# Reading an antibody interface on a DUF4390 protein

A tryptophan in a short helical stretch was the most distinctive residue of this site on a DUF4390 domain-containing protein from Halodesulfovibrio. The binder was an antibody Fv. All structures and binding effects described here came from modeling, and none was tested experimentally.

Target sequence: MTRVSNFTRTLLFSTMTFCLLCATLPAPAHATSQEMRLTSFRLSETDGALMLTFGVGVTQLDQLRVLLNEGVLVELNCQVDLSRPRSYWFRKNLAETNITSQLYYDTLTKEYFLTLPDNKAPHRNKSLRKLLEGAWKSISLPVGSTTLMTSGNEYRVTLSVEMVNTDVPEWLSKSFFFWSWDPAPPIQYSTDFTY

Starting Fv: VH: EVQLVQSGAEVKKPGESLKISCKGSGYRFLISLVGWVRQMPGEGLEWLGIIFPLLLIIKYSPSFQGQVTISVDKSINTAYLHWSSLKASDTAMYFCARDFHLKRRNPNPGEEENPWGQGTLVTVSS VL: EIQMTQSPSTLSASVGDRVTITCRASQSIYNALAWYQQKPGKAPKLLIYKASTLQSGVPSRFSASGSGTEFTLTISGLQPDDFATYYCQQRKSSNYAFGQGTKVEIK

Here is the predicted structure of the unmutated complex.
């Protein structure tokens, strides 16, 4: 039996109009820097497990490409929690799942490589855009066993996605990917459902 | 092999401008952060700011915001600390340091080192 | 902003002594603390990072512990090369505050 809650949500970080001098023909310089967006979100049930399938889009790749071309290892950290939406006592998270997708550039082959935690060979492509659009279009992970849920009860799935480099503090890593010392928060999305 | 070499000592008068340099070698300069630290005579260490050369992202200590300018020249792997108008209170030893560096898929041996430059003594007197 | 307080300011000791330097943060920094050694006229040298991890090439007589707000650096069996000024630094927030320093002098 498959339960699905699909919608695409684009997380836009608001910008301010640059100034009244710049309110003319060029788009004002209130555009965001490199930005991650949740492009899809779907829950399903397969063989006694609640599964989450989601997509991640990156709207501007220039900053990411510059980092990768310098040999930087980039990680996409994805965490999903299953919880009760109104649990004030004892019942915080029923399950937690963390996965990591690694992204790097090989200067010998001049290709970008992307791993998923499925133990398959890395995805590869000379085009960073095609690589990400292929591999991050549909990321699947188990949320938890359906035995953690009782029919008729309300539950919440919370997804957090962030792009990091593990050798620097979190606050500094976020600055590099969002072109600001005051970066936008990571993707964070929750949905409630009745099992 | 990983090192930072700073420009030589400076003797200046109040109101003059000054730019001191810090050249990195033996590592990937662009993906390592360069920090600047001041030490006034007989005193402790004070952080001034940090720069990420690849993306030109700069963070200043609130205490020094507007008093100095940090910059880089990517083509020669060199960071700079710049005063447009020196004060006598700017008399100090100035150090640069390789602070953080981004994790690489294939790091070079010794790449994890965090060296400091030898220091640049700046003296500002009438 | 995170403030760092070191104690003592000055410490007199003899070769072979065990010395302990304390650093306190104004709010929790978990383990984001580094220790440095500085000799007169020289640049600081990193000794310890992540509160307790010894930097490569640093003698094992140096050790450190702590988490949250209180941290210690210990030198067991003080050597002549260890007479210097020691600084802690918080690396949790972007203000990167140093402690005021502890001068270890020969008795």
């Amino acid at each position: 039996m498959t339960r699905v809650s699909n919608f695409t949500r684009t997380l836009l970080f608001s910008t301010m109009t640059f100034c009244l001098l710049c309110a003319t023909l060029p788009a004002p310089a209130h555009a965001t820097s490199q930005e991650m967006r949740l492009t899809s979100f779907r829950l399903s049930e397969t063989d006694g497990a609640l599964m989450l399938t989601f997509g991640v889009g990156v709207t501007q790749l220039d900053q990411l490409r510059v980092l990768l071309n310098e040999g930087v290892l980039v990680e996409l950290n994805c965490q999903v929690d299953l919880s009760r939406p109104r649990s004030y006592w004892f019942r915080k998270n029923l399950a937690e799942t963390n996965i990591t997708s690694q992204l790097y550039y090989d200067t010998l082959t001049k290709e970008y490589f992307l791993t998923l935690p499925d133990n398959k060979a890395p995805h590869r492509n000379k085009s960073l855009r095609k690589l990400l659009e292929g591999a991050w279009k549909s990321i699947s992970l188990p949320v938890g066993s359906t035995t953690l849920m009782t029919s008729g009860n309300e539950y919440r799935v919370t997804l957090s996605v962030e792009m990091v480099n593990t050798d620097v503090p979190e606050w500094l890593s976020k600055s590099f990917f969002f072109w600001s010392w005051d970066p936008a928060p990571p993707i964070q999305y929750s949905t409630d459902f009745t099992y | 092999e990983v090192q930072l070499v700073q420009s030589g000592a400076e003797v200046k008068k109040p109101g003059e401008s000054l730019k001191i340099s810090c050249k990195g070698s033996g590592y990937r300069f662009l993906i390592s952060l360069v920090g600047w630290v001041r030490q006034m005579p007989g005193e402790g260490l004070e952080w001034l700011g940090i720069i990420f050369p690849l993306l030109l992202i700069i963070k200043y200590s609130p205490s020094f915001q507007g008093q100095v300018t940090i910059s880089v020249d990517k083509s020669i792997n060199t960071a700079y600390l710049h005063w447009s108008s020196l004060k006598a209170s700017d008399t100090a030893m100035y150090f640069c340091a390789r602070d953080f560096h981004l994790k690489r898929r294939n790091p070079n041996p010794g790449e994890e080192e965090n060296p400091w430059g030898q220091g640049t003594l700046v003296t500002v007197s009438s | 902003e995170i403030q760092m307080t070191q104690s003592p300011s000055t410490l007199s000791a003899s070769v072979g002594d065990r010395v302990t330097i304390t650093c306190r943060a104004s709010q929790s920094i978990y383990n984001a603390l580094a220790w440095y050694q500085q000799k007169p006229g020289k640049a600081p040298k990193l000794l310890i990072y992540k509160a307790s991890t010894l930097q490569s090439g640093v003698p094992s007589r140096f050790s450190a512990s702590g988490s949250g707000t209180e941290f210690t650096l210990t030198i067991s069996g003080l050597q002549p090369d260890d007479f210097a000024t020691y600084y802690c630094q918080q690396r949790k927030s972007s203000n990167y505050a140093f402690g005021q320093g502890t001068k270890v002098e020969i008795k």

The prefixes H: and L: mark the heavy and light chains, while unprefixed residues belong to the target. Numbering runs sequentially along each chain. Each candidate was made from, and compared with, the baseline, meaning the best design so far.

## The Glu70 and Trp171 sides of the site

The first candidate combined H:I31K and H:R104Q. H:Ile31, in CDR-H1, had rested against Glu70 and Val72, and H:Arg104, in CDR-H3, against Gly71. The pair was predicted to destabilize the complex severely, and no reliable pose emerged. Lysine might seem a natural partner for Glu70, but its charge may have suited the neighboring valine poorly.

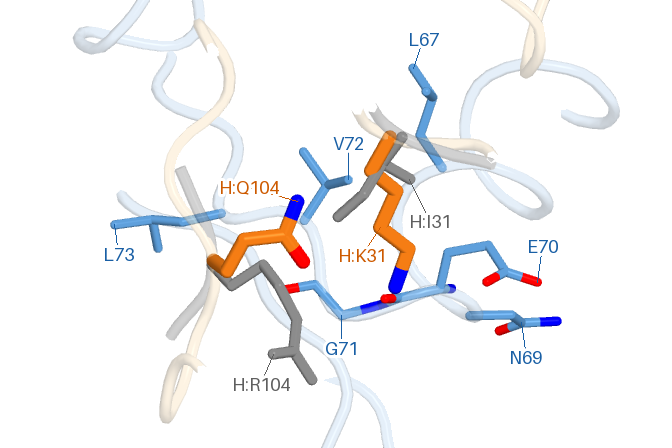
H:I31K and H:R104Q overlaid on the baseline pose near Glu70, Gly71 and Val72, with old side chains gray, new ones orange and target residues blue. Only one of the repeated predictions is pictured each time, with dashes for its possible hydrogen bonds; the text follows the consensus of the predictions, so the two can differ.

Next came H:L33K and L:Y96N. H:Leu33 had contacted Leu172 and Phe176, while L:Tyr96, in CDR-L3, lay against Trp171. The calculation strongly disfavored this candidate and could not place it confidently. Both substitutions brought polar groups to a hydrophobic surface, probably giving up water without finding partners in return.

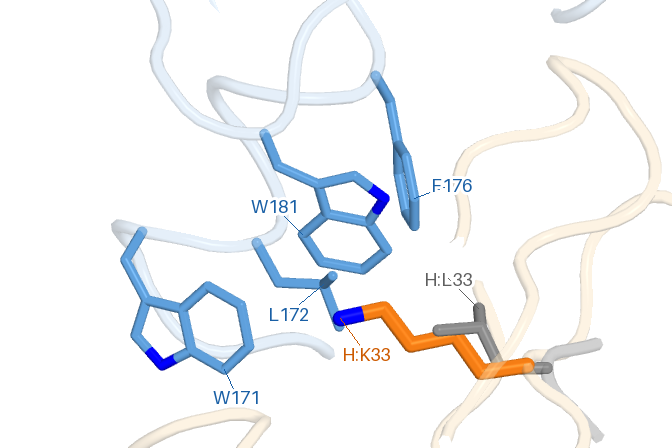
H:L33K overlaid on the baseline pose beside Trp171, Leu172 and Phe176.

## CDR-H2, CDR-H3 and the loop around Gly71

H:L55F, H:R104L and H:R105A were tried together. H:Leu55, in CDR-H2, had touched Phe176, and H:Arg104 Gly71. H:Arg105 had bonded backbone to backbone with Gly71, besides packing against and hydrogen-bonding to Tyr104. The trio was predicted to improve binding and became the baseline.

H:Phe55 reached Gln63 and Leu67, H:Leu104 only grazed the Gly71 loop, and H:Ala105 kept the backbone bond and the Tyr104 packing. The larger ring may have covered the helix better, though its share of the gain was unknown. The gain came despite losing the Tyr104 hydrogen bond, H:Arg28's salt bridge to Glu70 and H:Phe100's contact with Val168.

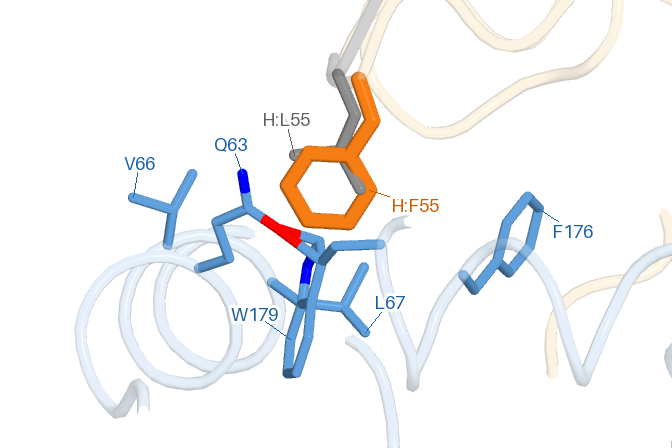
H:L55F with Gln63, Val66, Leu67 and Phe176.

H:I31V and H:F100G both removed bulk. H:Ile31 still sat against Glu70 and Val72, whereas H:Phe100 no longer had a steady partner. This combination was predicted to boost binding, so both were carried forward. H:Val31 preserved the isoleucine's contacts, H:Gly100 made no lasting ones, and L:Tyr96 gained a hydrogen bond to Trp171. Perhaps the smaller residues let the loops settle more comfortably.

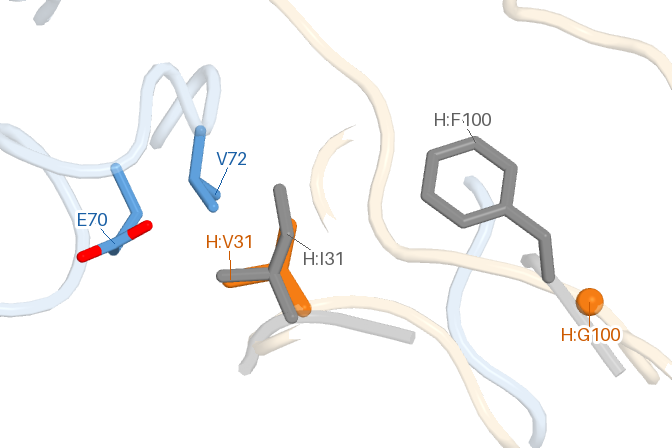
H:I31V and H:F100G with Glu70 and Val72.

The following candidate carried H:F52Q and H:K103E. H:Phe52 had packed against Leu172 and Phe176. H:Lys103 had lain along Leu73 and Asp167, its backbone hydrogen-bonding to Leu73 and Asn165. Binding was predicted to diminish sharply, with no dependable pose. Glutamine probably made a poor replacement for a ring among hydrophobic residues, and glutamate could have repelled Asp167.

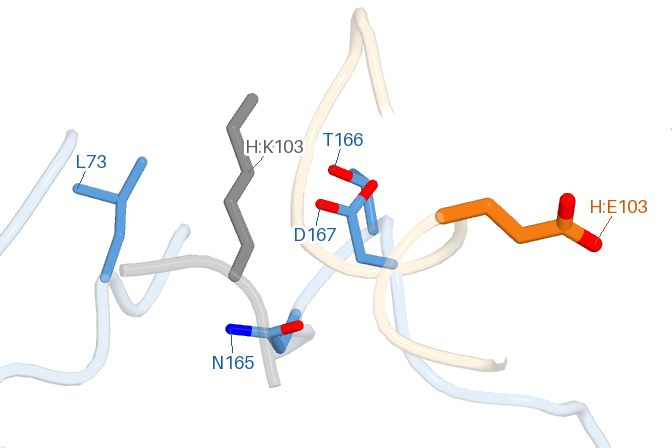
H:K103E overlaid on the baseline pose near Leu73, Asn165 and Asp167.

## The Val66–Leu67 helix and the surroundings of Trp171

H:L54H changed a leucine lying against Val66, Leu67 and Glu70, and L:S94L enlarged a serine touching Trp171. Together they were predicted to impair binding greatly, leaving the pose uncertain. A flat, polar histidine may have matched the aliphatic helix face badly, or the branched leucine may have crowded Trp171.

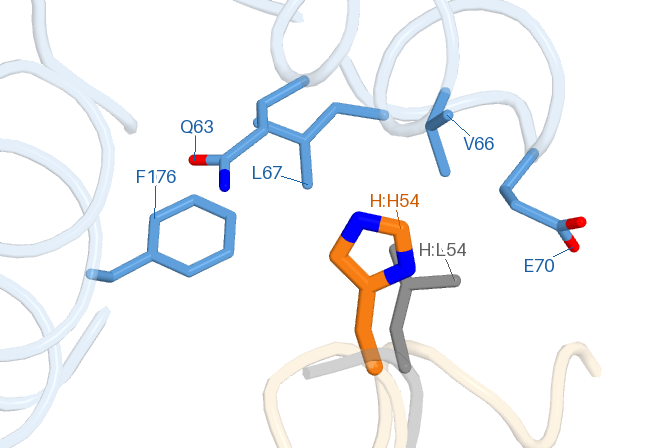
H:L54H overlaid on the baseline pose beside Val66, Leu67 and Glu70.

L:S94M and L:Y96M replaced residues that both contacted Trp171, the tyrosine also through its hydrogen bond. Predicted binding was essentially unchanged, and the baseline stayed. Both methionines packed against the tryptophan, and nearby heavy-chain contacts rearranged, with H:Trp47 meeting Trp171 and H:Ile50 moving to Leu172. Flexible nonpolar packing apparently made up for the missing bond, and position 94 could evidently hold more than serine.

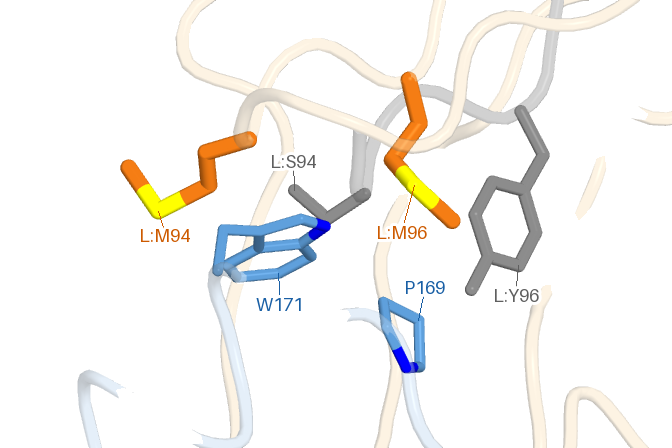
L:S94M and L:Y96M with Pro169 and Trp171.

Larger nonpolar groups arrived with H:K59I, H:A105W and L:S93F, the first in place of a long charged chain. H:Lys59 had leaned on Trp171, which L:Ser93 merely brushed. H:Ala105 had bonded to the Gly71 backbone and touched Leu73 and Tyr104. The calculation neither favored nor disfavored the set, and it was not kept.

The new residues retained those contacts, with H:Trp105 also reaching Asp106. Any benefit may have been offset as H:Glu112 approached the like-charged Asp167 and H:Ile50 left Trp171.

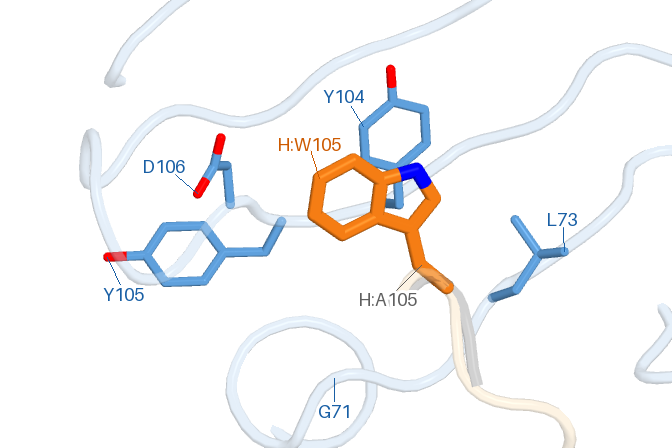
H:A105W with Gly71, Leu73, Tyr104 and Asp106.

## CDR-H1 and the Asn165–Val168 loop

H:V31Y was paired with H:H101Q. The valine had contacted Glu70 and Val72, while the histidine only skimmed Asp167. This candidate was predicted to destabilize the complex substantially. H:Tyr31 gained a hydrogen bond to Glu70 but lost Val72, and H:Gln101 remained peripheral. Packing also vanished between H:Leu30 and Glu70, H:Leu54 and Val66, and H:Ala105 and Leu73. The bulky ring may have pried its neighbors away, a cost that a new hydrogen bond need not repay.

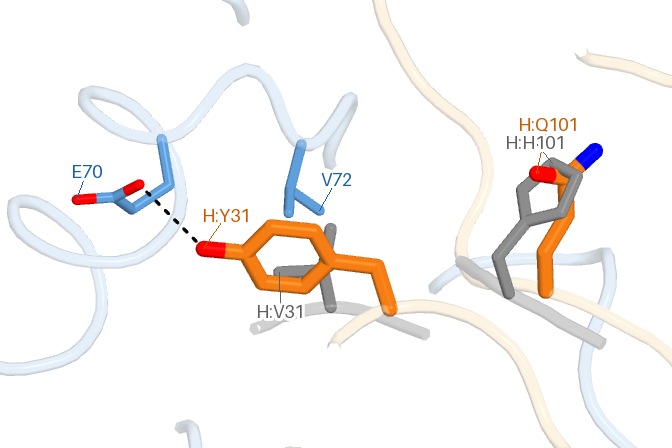
H:V31Y and H:H101Q with Glu70 and Val72.

H:L102D and L:S93R each introduced a charge. H:Leu102 had nestled among Val72, Asn165 and Val168, and L:Ser93 was at the fringe of Trp171. The calculation heavily disfavored the pair, yielding no trustworthy pose. A carboxylate between valines was the likelier cause, because burying an unpaired charge is costly, although the arginine was never tested alone.

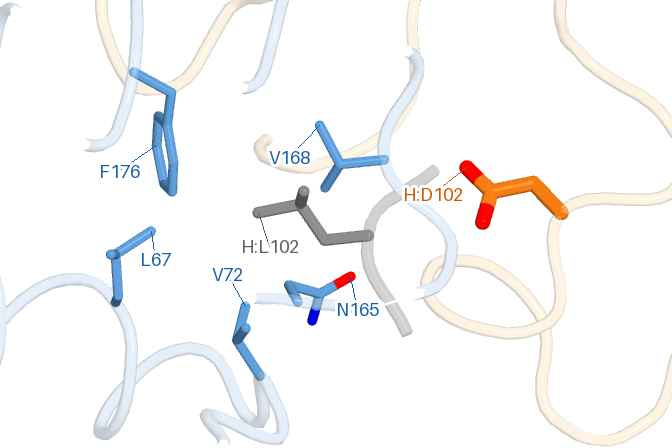
H:L102D overlaid on the baseline pose among Val72, Asn165 and Val168.

Within CDR-H1, H:L30N and H:L33E replaced a leucine touching Glu70 and another touching Pro169, Trp171 and Leu172. A large drop in binding was predicted. The pose shifted, neither new residue held a steady contact, and H:Leu102, H:Ala105 and L:Ser94 each lost packing. Since candidates with either charge at position 33 fared badly, this spot probably needed a nonpolar residue, though both included another substitution.

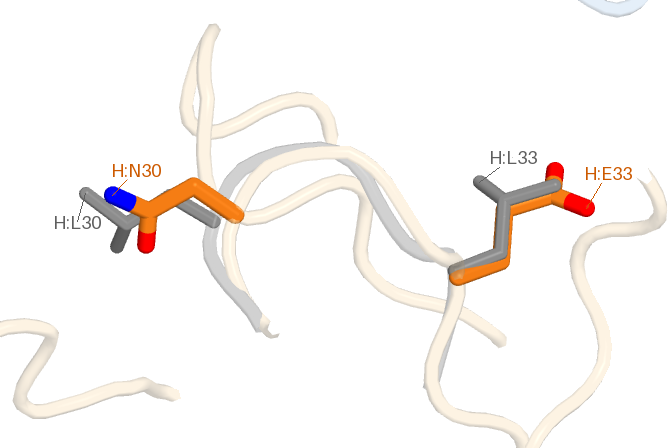
Close-up of the binder substitutions H:L30N and H:L33E.

## The helix face and the rim

H:L54F and H:L104F each exchanged leucine for a ring. H:Leu54 had covered Val66, Leu67 and Glu70, while H:Leu104 lightly touched the stretch from Glu70 to Leu73. The substitutions were predicted to impair binding. H:Phe104 packed against Val72, but both H:Phe54 and H:Leu30 lost Glu70, and H:Glu112 neared Asp167. As with histidine earlier, a ring at position 54 may have fitted less well than leucine.

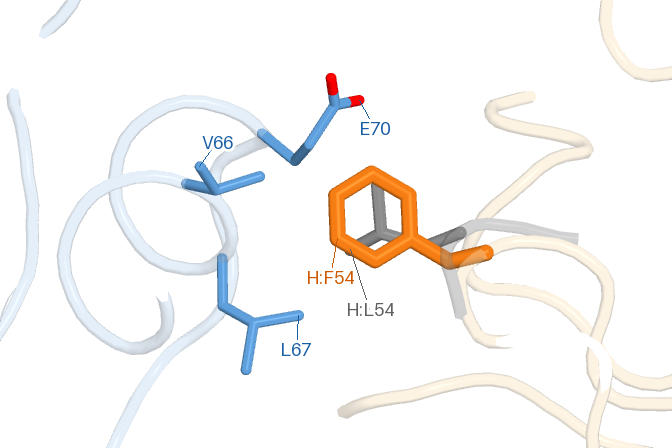
H:L54F with Val66, Leu67 and Glu70.

H:L104F appeared again, now with the reversion H:F55L and with L:S93D. H:Phe55 had spanned Gln63, Leu67 and Phe176, whereas H:Leu104 and L:Ser93 made only glancing contacts. This set was predicted to diminish binding. H:Leu55 no longer reached Leu67, H:Phe104 lay against Gly71 and Val72, and L:Asp93 stayed marginal. The lost Leu67 contact supported a role for the ring at 55, but H:L104F, shared with the previous candidate, could also have been responsible.

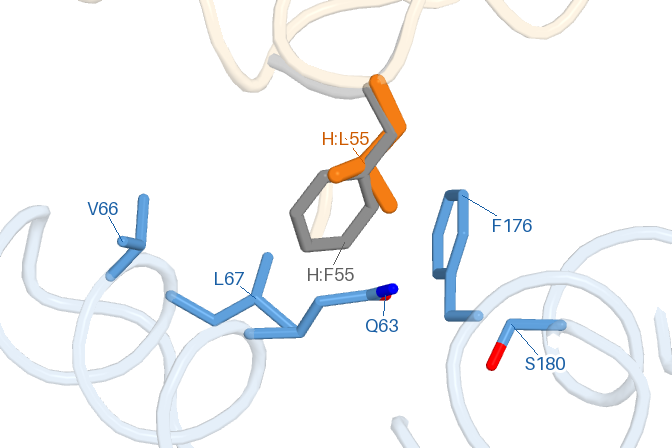
H:F55L with Gln63, Leu67 and Phe176.

H:D99M and L:K92Y each removed a charge. H:Asp99 had no steady target contact, and L:Lys92 just brushed Glu170. The pair was predicted to stabilize the complex and became the baseline. H:Met99 still had no stable partner, and L:Tyr92 only grazed Glu170 and Trp171, so direct contacts did not explain the gain.

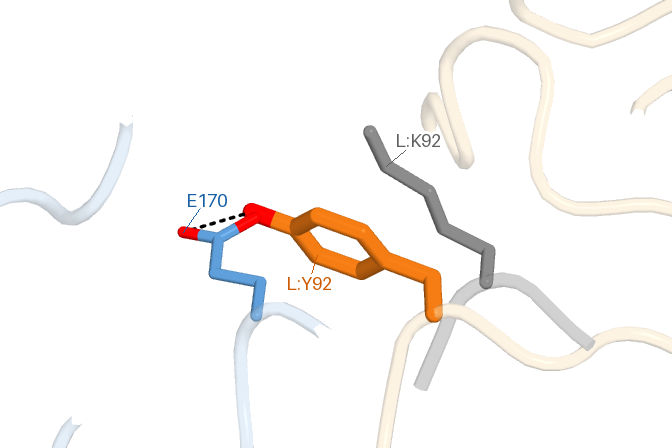
L:K92Y with Glu170.

## The whole interface

That candidate was the best overall, carrying H:I31V, H:L55F, H:D99M, H:F100G, H:R104L, H:R105A and L:K92Y. The calculation favored it strongly over the starting Fv and placed its interface with confidence.

Final Fv: VH: EVQLVQSGAEVKKPGESLKISCKGSGYRFLVSLVGWVRQMPGEGLEWLGIIFPLFLIIKYSPSFQGQVTISVDKSINTAYLHWSSLKASDTAMYFCARMGHLKLANPNPGEEENPWGQGTLVTVSS VL: EIQMTQSPSTLSASVGDRVTITCRASQSIYNALAWYQQKPGKAPKLLIYKASTLQSGVPSRFSASGSGTEFTLTISGLQPDDFATYYCQQRYSSNYAFGQGTKVEIK

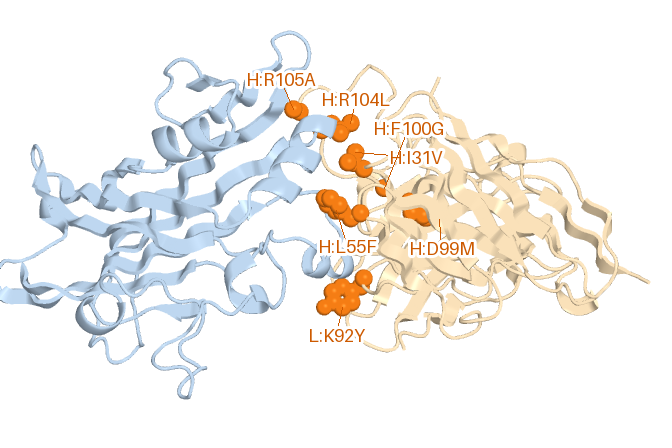
The final complex, with the target pale blue, the binder pale orange and side chains that differ from the start as orange spheres.

Because substitutions always came in groups, preferences at single positions remained inferences. The predictions favored a largely nonpolar center: leucine at H:33 against Pro169 and Trp171, phenylalanine at H:52 against Leu172 and Phe176, and leucine at H:102 between Val72 and Val168. Along the Val66–Leu67 helix they favored leucine at H:54 and phenylalanine at H:55, with a compact valine at H:31 beside Glu70 and Val72.

CDR-H3 was anchored by backbone hydrogen bonds from H:103 to Leu73 and Asn165, and from H:105 to Gly71, where both small and large side chains were tolerated. Asp167 had positive neighbors in H:Lys103 and L:Lys50, the latter forming a salt bridge. Trp171 accepted either serine and tyrosine or paired methionines at L:94 and L:96.

The predictions argued against charged or polar groups in the hydrophobic center, an acid facing Asp167, and aromatic rings at H:31, H:54 or H:104.